Mutations in a nanobody directed at the glucose PTS transporter subunit EIIB

A binder to this site on the glucose PTS transporter subunit EIIB from Bacilli faces mixed chemistry. Exposed hydrophobic side chains lie among arginines and amides, which are costly to bury without polar partners. All structures and binding effects described here are computed, and none is measured.

Target sequence: MAQKDYSQLAKAIVAGVGGKENIDSLIHCITRLRFYLKDESKAQTETIKALDGVINVQKASGQYQVVIGNQVTAVYDAVIAEIGADFADEDETAQVVAKTKRKQNLTPWGT

Starting nanobody: QVQLQESGGGLVQAGGSLRLSCAASGNTSSIKLTGWYRQAPGKEREFVAAIDIDGETDYADSVKGRFTISRDNAKNTVYLQMNSLKPEDTAVYYCASNGRDYWGQGTQVTVSS

In silico complex, binder last:
């Protein structure tokens, strides 16, 4: 059967943080998304806090943190699908990208 | 299945302090995030504070610097230390786990001026 679809939540979060162009990178922990934003003043914090599936938003440690709770991995995957794998900062993603690109001496990433 | 029980509410003068407790039982190993919410008469329930299993904390702007959330893993209990209380902190306080999947019954906090 279909998995729960977080694509609309992900789109709303991306729009709320100022769009793909305002994101430097994204990681997640066990409960929260951690955005590194270019300009935090573009983020619509109260709009994001009101989203169904968002517990809170906190700015700390140079990060714009969106607290999701136990569904954070599914929401993270949906956000990466929306903005592209280049924003992912996980070791697993880096390993997959390195294998795909054949660890070469070359060229920009191609995105 | 998780059960949550709040305690520690009561009547306190403005400027005073209270500590709320949220004791968890049942399948407590499934809890990744515990939070406190409050609801004042005639208002919607609002977020107050949360702590995750890694010990990271979140606070509503209205309580930052006055409230502290903490956890005692051995007792499966989350605490909310409330200092410098104001009449506008008067509400029923609820604890909830895992993004509001499980809720306690609530404990009344009344701050008199």
């Amino acid at each position: 059967m279909a998995q729960k679809d977080y694509s609309q939540l992900a789109k709303a979060i991306v729009a709320g943080v100022g769009g793909k162009e305002n994101i430097d990178s994204l990681i997640h922990c066990i409960t929260r998304l951690r955005f590194y934003l270019k300009d935090e003043s573009k983020a619509q914090t109260e709009t994001i806090k009101a989203l169904d599936g968002v517990i809170n938003v906190q700015k700390a440690s140079g990060q714009y943190q969106v607290v999701i709770g136990n569904q954070v991995t599914a929401v993270y995957d949906a956000v990466i699908a929306e903005i592209g794998a280049d924003f992912a900062d996980e070791d697993e993603t880096a390993q997959v990208v390195a294998k795909t690109k054949r660890k070469q001496n070359l060229t920009p990433w191609g995105t | 299945q998780v059960q949550l029980q709040e305690s520690g509410g009561g009547l306190v003068q403005a400027g005073g302090s209270l500590r709320l407790s949220c004791a968890a039982s049942g399948n407590t190993s499934s809890i990744k995030l515990t939070g406190w919410y409050r609801q004042a008469p005639g208002k919607e329930r609002e977020f107050v504070a949360a702590i995750d299993i890694d010990g990271e904390t979140d606070y509503a702007d209205s309580v930052k610097g006055r409230f502290t959330i903490s956890r005692d893993n051995a007792k499966n209990t989350v605490y909310l230390q409330m200092n410098s209380l104001k009449p506008e902190d008067t509400a029923v306080y609820y604890c909830a786990s895992n993004g509001r999947d499980y809720w306690g019954q609530g404990t009344q906090v009344t701050v008199s001026s």

Numbering is sequential along each chain and follows no antibody scheme. Mutations are always in the binder, whose binding loops are CDR1, CDR2 and CDR3. Each candidate is built from and compared with the reference, the best design so far.

(1) Thr28 to Ile in CDR1 is combined with Gly99 to Ser in CDR3. Thr28 has no lasting contact, and Gly99 grazes target Ile55. Binding is predicted to be tighter, and this candidate becomes the reference. Ile28 makes a backbone hydrogen bond to target Trp109, while Ser99 hydrogen-bonds to target Asn70 and the backbone of Ile68, plausibly anchoring CDR3. This comparison cannot divide the credit.

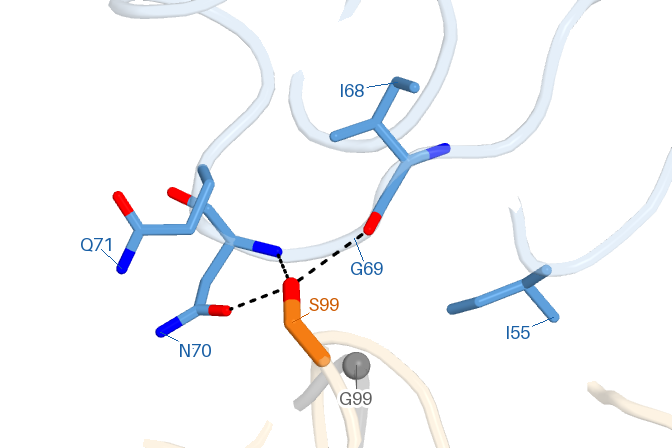
Gly99 to Ser near target Ile55, Ile68 and Asn70, with the old binder overlaid on the new pose (old side chain gray, new orange, target blue). Throughout, dashed lines are the polar contacts of just the one model drawn; the discussion ignores those that don't recur across predictions.

(2) Ile31 to Met in CDR1 accompanies Ile53 to Ser and Glu56 to Trp in CDR2. Ile31 rests against target Trp109, Ile53 against target Ile30 and Thr100, and Glu56 forms salt bridges with target Arg32 and Arg34. Calculations indicate that the set strongly disfavors complex formation. No reliable binding mode emerges, perhaps because hydrophobic packing and charge pairing are removed together.

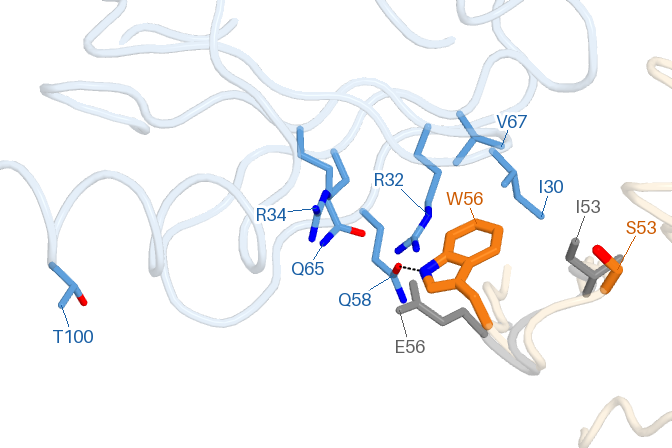
Glu56 to Trp and Ile53 to Ser, with target Ile30, Arg32, Arg34 and Thr100.

(3) Leu33 to Val shortens a CDR1 side chain that lies against target Thr31. If the binder takes on this mutation, engagement is expected to be severely impaired. The complex cannot be modelled with confidence. Valine, shorter and branched nearer the backbone, may fail to fill leucine's space.

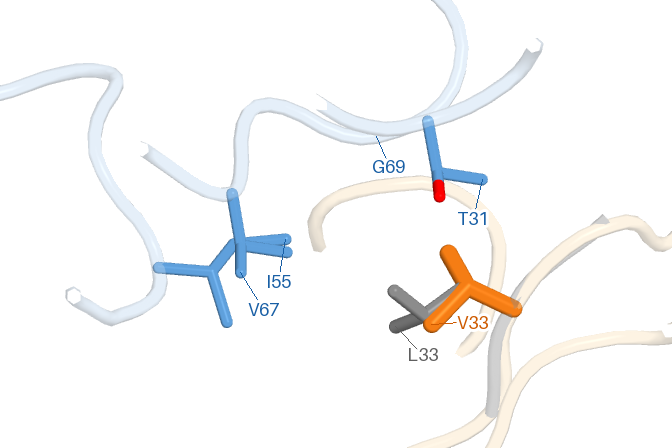
Leu33 to Val, overlaid on the earlier pose, near target Thr31, Ile55 and Val67.

(4) Asp54 to Asn neutralizes a CDR2 residue that hydrogen-bonds to target Thr100. In the predictions, the mutant looks like a large step backward. Its placement is uncertain, and since asparagine can also form hydrogen bonds, the contacts do not explain the loss.

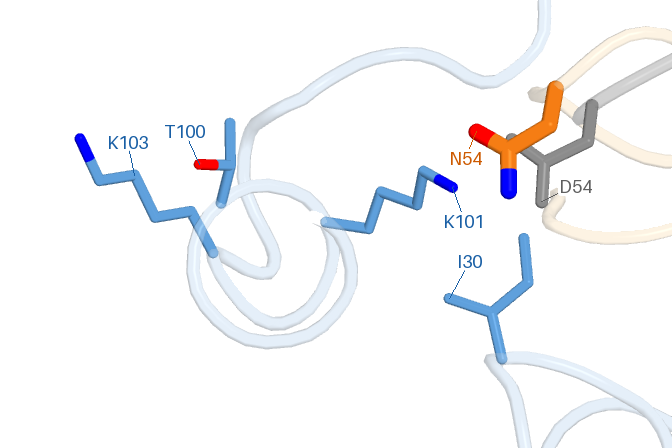
Asp54 to Asn beside target Ile30, Thr100, Lys101 and Lys103.

(5) Leu33 to Asp, Asp54 to Thr and Asp58 to His come together. Leu33 touches target Thr31, Asp54 bonds to target Thr100, and Asp58 in CDR2 pairs with target Arg32 while touching Asn56. The binder is predicted to be far looser than the reference. No dependable arrangement is found, and placing a charge at the leucine's packing site is one possible cause.

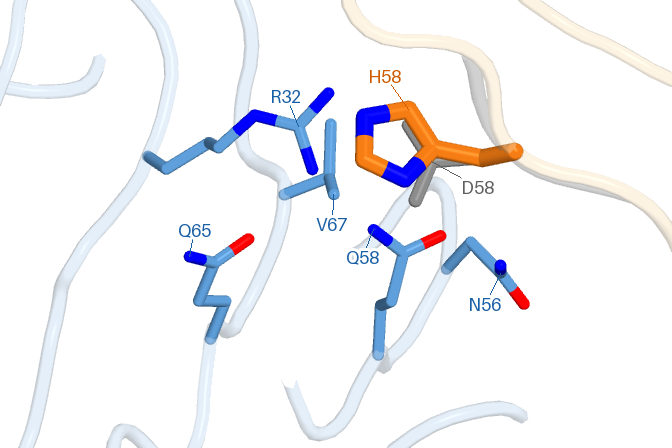
Asp58 to His, overlaid on the earlier pose, near target Arg32, Asn56 and Gln58.

(6) Asp58 to Ser replaces the carboxylate that pairs with target Arg32 and lies beside Asn56. Calculations indicate that this favors complex formation, and the candidate becomes the reference. Ser58 hydrogen-bonds to target Asn56 and Gln58. Binder Leu33 also reaches target Ile55, binder Ile53 reaches target Gln104, and binder Thr57 gains a backbone hydrogen bond to target Arg32. A small hydroxyl seems to suit the two amides and let the loop settle.

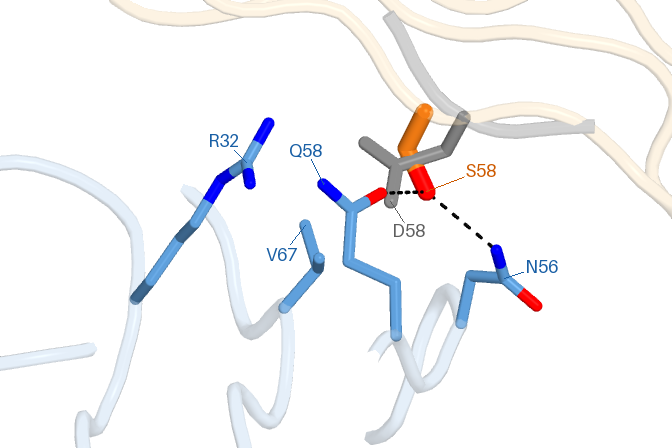
Asp58 to Ser among target Arg32, Asn56, Gln58 and Val67.

(7) Asp54 to Asn is paired with Arg100 to Lys in CDR3. Asp54 bonds to and packs against target Thr100, while binder Arg100 skims target residues 52 to 55. With both mutations, engagement is expected to be preserved, and the reference stands. Asn54 keeps both contacts, and Lys100 has no persistent partner. The contrast with candidate 4 suggests that tolerance of asparagine depends on other residues, possibly binder Ser58.

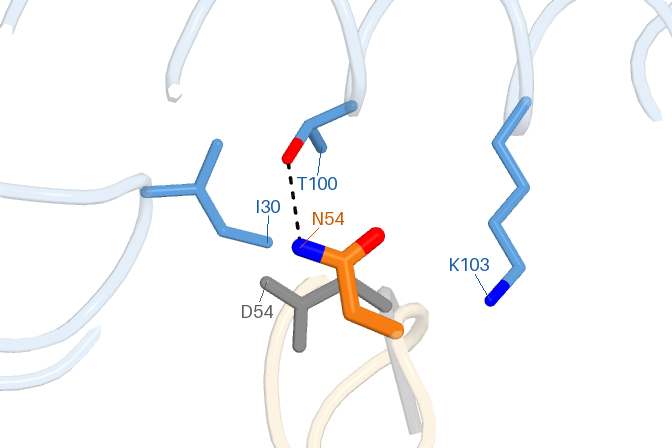
Asp54 to Asn with target Ile30, Thr100 and Lys103.

(8) Asp52 to Gln, Asp54 to Glu and Tyr59 to Trp all alter CDR2. Asp52 bonds to target Thr31 and pairs with Arg32, Asp54 bonds to target Thr100, and Tyr59 makes a backbone hydrogen bond to target Asn56. The modelled mutant looks like a major setback. Trp59 keeps its bond, but Gln52 lacks the salt bridge, and both Glu54 and binder Ile53 leave target Thr100. Gln52 and Glu54 now touch target Ile30, suggesting that longer side chains displace the loop.

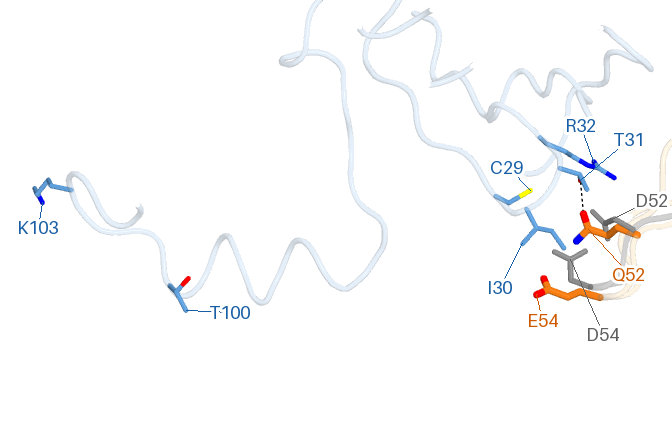
Asp52 to Gln and Asp54 to Glu, with target Ile30, Thr31, Arg32 and Thr100.

(9) Ile31 to Thr is combined with Ser58 to Asp. Ile31 has no stable contact in this reference, whereas Ser58 bonds to target Asn56 and Gln58. Predicted binding is far looser, without a well-defined complex. Undoing candidate 6 probably contributes, although the mutation at position 31 may add to the loss.

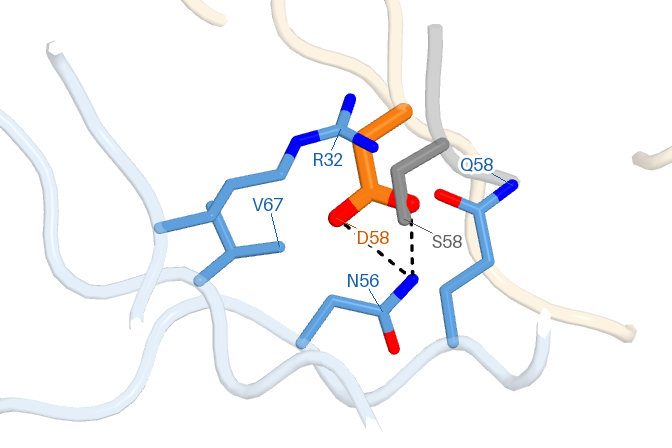
Ser58 to Asp near target Arg32, Asn56 and Gln58.

(10) Asp54 to Arg reverses the charge of the residue bonded to target Thr100. By calculation, this disfavors complex formation. Arg54 lies against target Ile30 instead, and binder Ile53 loses target Thr100 and Gln104. Despite new contacts elsewhere, the long cation appears to be a poor substitute for a short polar group.

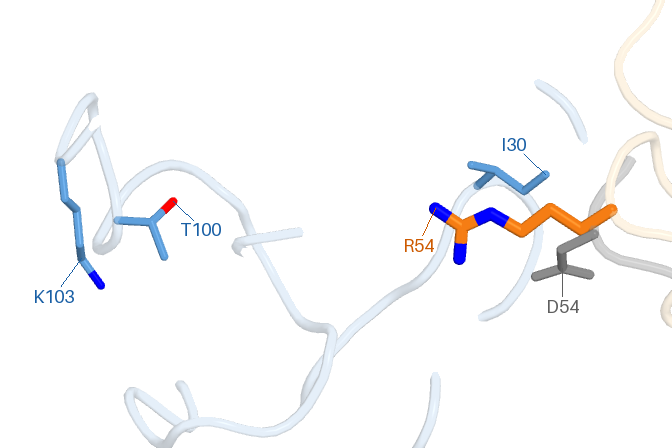
Asp54 to Arg with target Ile30, Thr100 and Lys103.

(11) Leu33 to Val, Thr57 to Asn and Ser99 to Asp span all three loops. Leu33 touches target Thr31 and Ile55, Thr57 makes backbone hydrogen bonds to target Arg32 and Gln58, and Ser99 bonds to target Ile68 and Asn70. If the binder adopts all three, engagement is expected to be greatly impaired. No trustworthy geometry results. Val33, already damaging in candidate 3, may suffice to explain this.

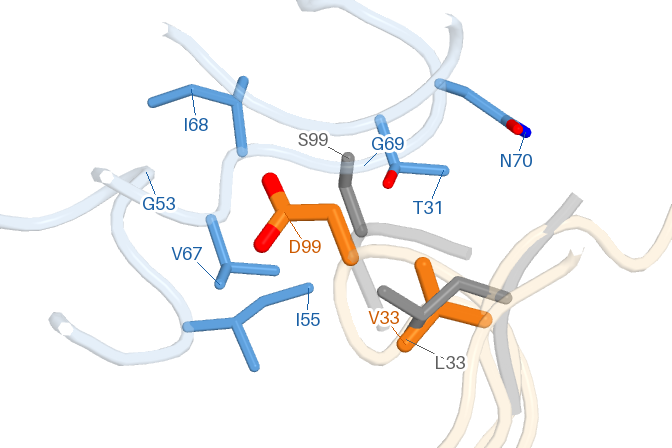
Leu33 to Val and Ser99 to Asp, with target Thr31, Ile55, Ile68 and Asn70.

(12) Ile28 to Thr restores the starting residue where isoleucine leans on target Trp109. The mutant looks about even in the predictions, and the reference retains Ile28. Thr28 only brushes the tryptophan, so this packing seems dispensable, which points to Ser99 as the likelier source of the gain in candidate 1.

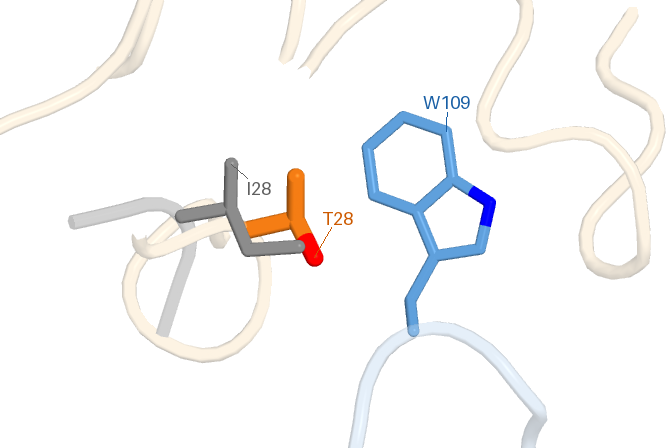
Ile28 to Thr beside target Trp109.

(13) Ser29 to His in CDR1 joins Asp54 to Trp and Glu56 to Tyr. Ser29 has no regular partner, Asp54 bonds to target Thr100, and Glu56 pairs with target Arg32 and Arg34. The binder is predicted to be much looser, and its position is unresolved. Exchanging two carboxylates for bulky aromatics probably suits this basic surface poorly.

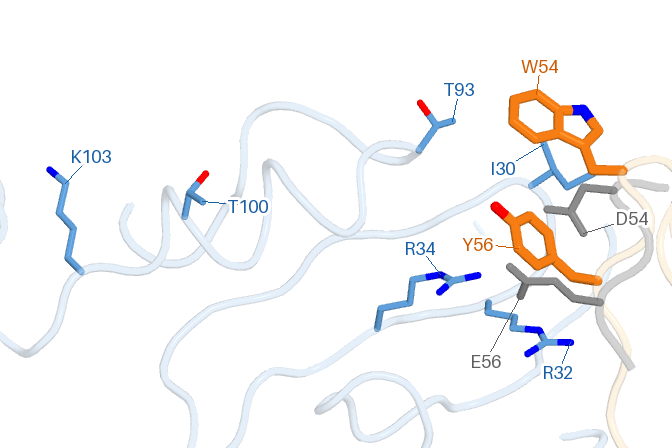
Asp54 to Trp and Glu56 to Tyr, with target Arg32, Arg34, Thr100 and Lys103.

(14) Ile31 to Val, Tyr59 to Leu and Arg100 to Ser shrink three side chains. Ile31 lacks a consistent contact, Tyr59 has its backbone bond to target Asn56, and Arg100 skims target residues 52 to 55. Calculations indicate that the combination disfavors complex formation. Leu59 keeps the bond, and neither Val31 nor Ser100 holds a contact, so the contacts offer no clear explanation.

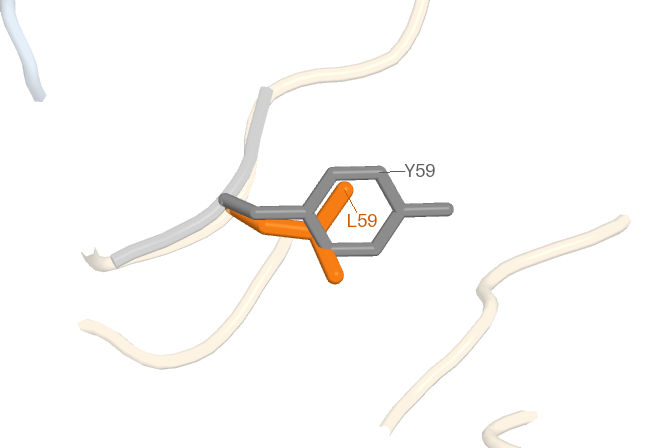
Tyr59 to Leu, with no target residue near enough to draw.

(15) Asp52 to Gln, now alone, changes the residue that bonds to target Thr31 and pairs with Arg32. With this mutation, engagement is expected to be sharply impaired. Gln52 hydrogen-bonds to both partners but forms no salt bridge, and binder Ile53 and Asp54 lose their contacts with target Thr100. Lost charge, added length or both may be responsible.

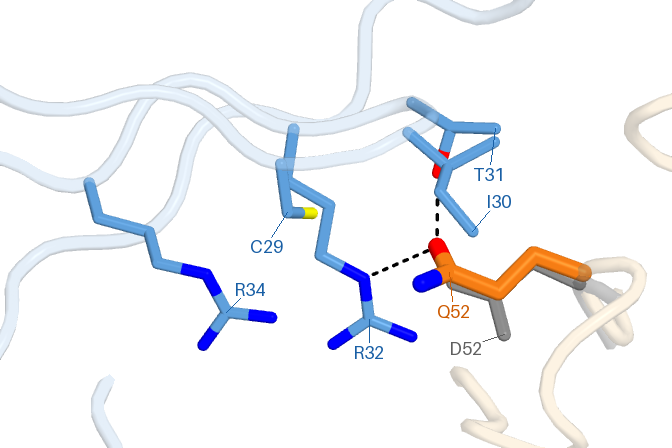
Asp52 to Gln near target Ile30, Thr31, Arg32 and Arg34.

(16) Lys32 to Val in CDR1 accompanies Asp54 to Asn and Arg100 to Lys. Lys32 touches target Ile30, Asp54 bonds to target Thr100, and Arg100 makes only glancing contact. The modelled mutant looks like an improvement and becomes the reference. Val32 sits against target Thr31 and Asn70, Asn54 keeps its bond, and Lys100 has no lasting partner. A few contacts lapse, including that of binder Leu33 with target Ile55. Because the other two mutations are neutral together in candidate 7, the gain probably comes from valine's compact, uncharged packing.

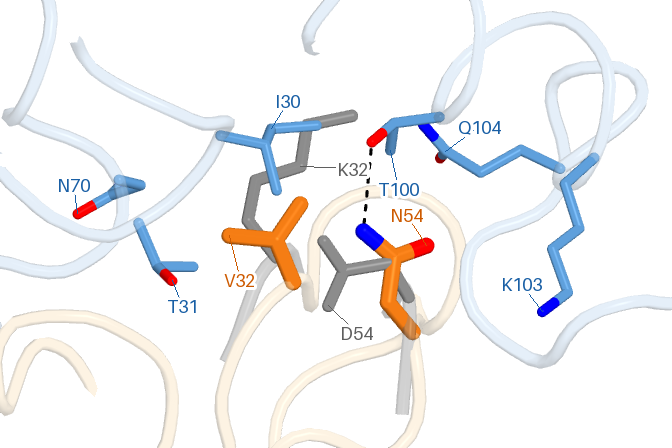
Asp54 to Asn and Lys32 to Val, with target Ile30, Thr31, Asn70 and Thr100.

(17) Asp52 to Tyr puts a ring where aspartate, in this reference, only hydrogen-bonds to target Thr31. Predicted binding is far looser, and no convincing complex forms. Together with the glutamine result, this suggests that the position has little room for a larger side chain.

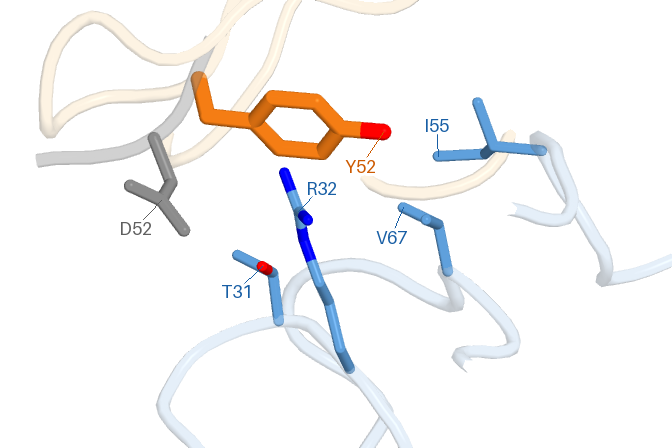
Asp52 to Tyr near target Thr31, Arg32, Ile55 and Val67.

The best design overall is candidate 16, which carries Thr28 to Ile, Lys32 to Val, Asp54 to Asn, Asp58 to Ser, Gly99 to Ser and Arg100 to Lys. It has a confidently modelled interface and is predicted to bind far better than the starting nanobody.

Final sequence: QVQLQESGGGLVQAGGSLRLSCAASGNISSIVLTGWYRQAPGKEREFVAAIDINGETSYADSVKGRFTISRDNAKNTVYLQMNSLKPEDTAVYYCASNSKDYWGQGTQVTVSS

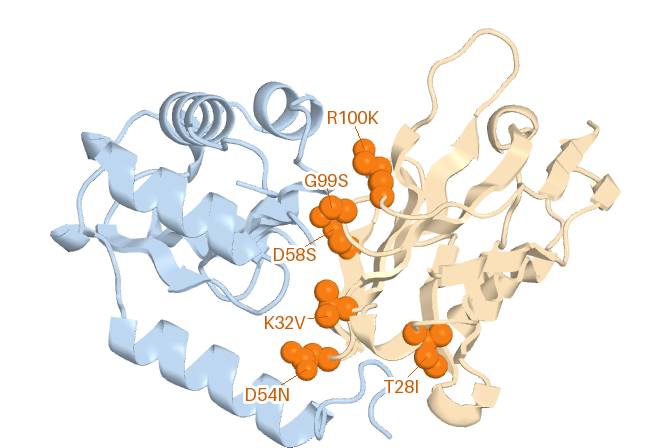
The final complex, with the target pale blue, the binder pale orange and side chains that differ from the start as orange spheres.

The predictions favor a binder that meets this target's amides and backbone with small hydroxyls: Ser58 for target Asn56 and Gln58, and probably Ser99 for target Ile68 and Asn70. They also favor aliphatic packing around target Ile30 and Thr31, supplied by binder Val32, Leu33 and Ile53, while framework Phe47 covers target Ile55 and Asn56. In CDR2, short polar residues fare best, with Asp52 facing target Thr31 and Asp or, in a suitable background, Asn at position 54 facing target Thr100. Binder Glu56 retains a salt bridge with target Arg34, although neither it nor Ile53 is tested alone and Phe47 is never varied.

The predictions disfavor enlarging binder positions 52 and 54, shortening Leu33 to valine and returning a carboxylate to position 58. Close fit appears to matter more here than forming every possible salt bridge.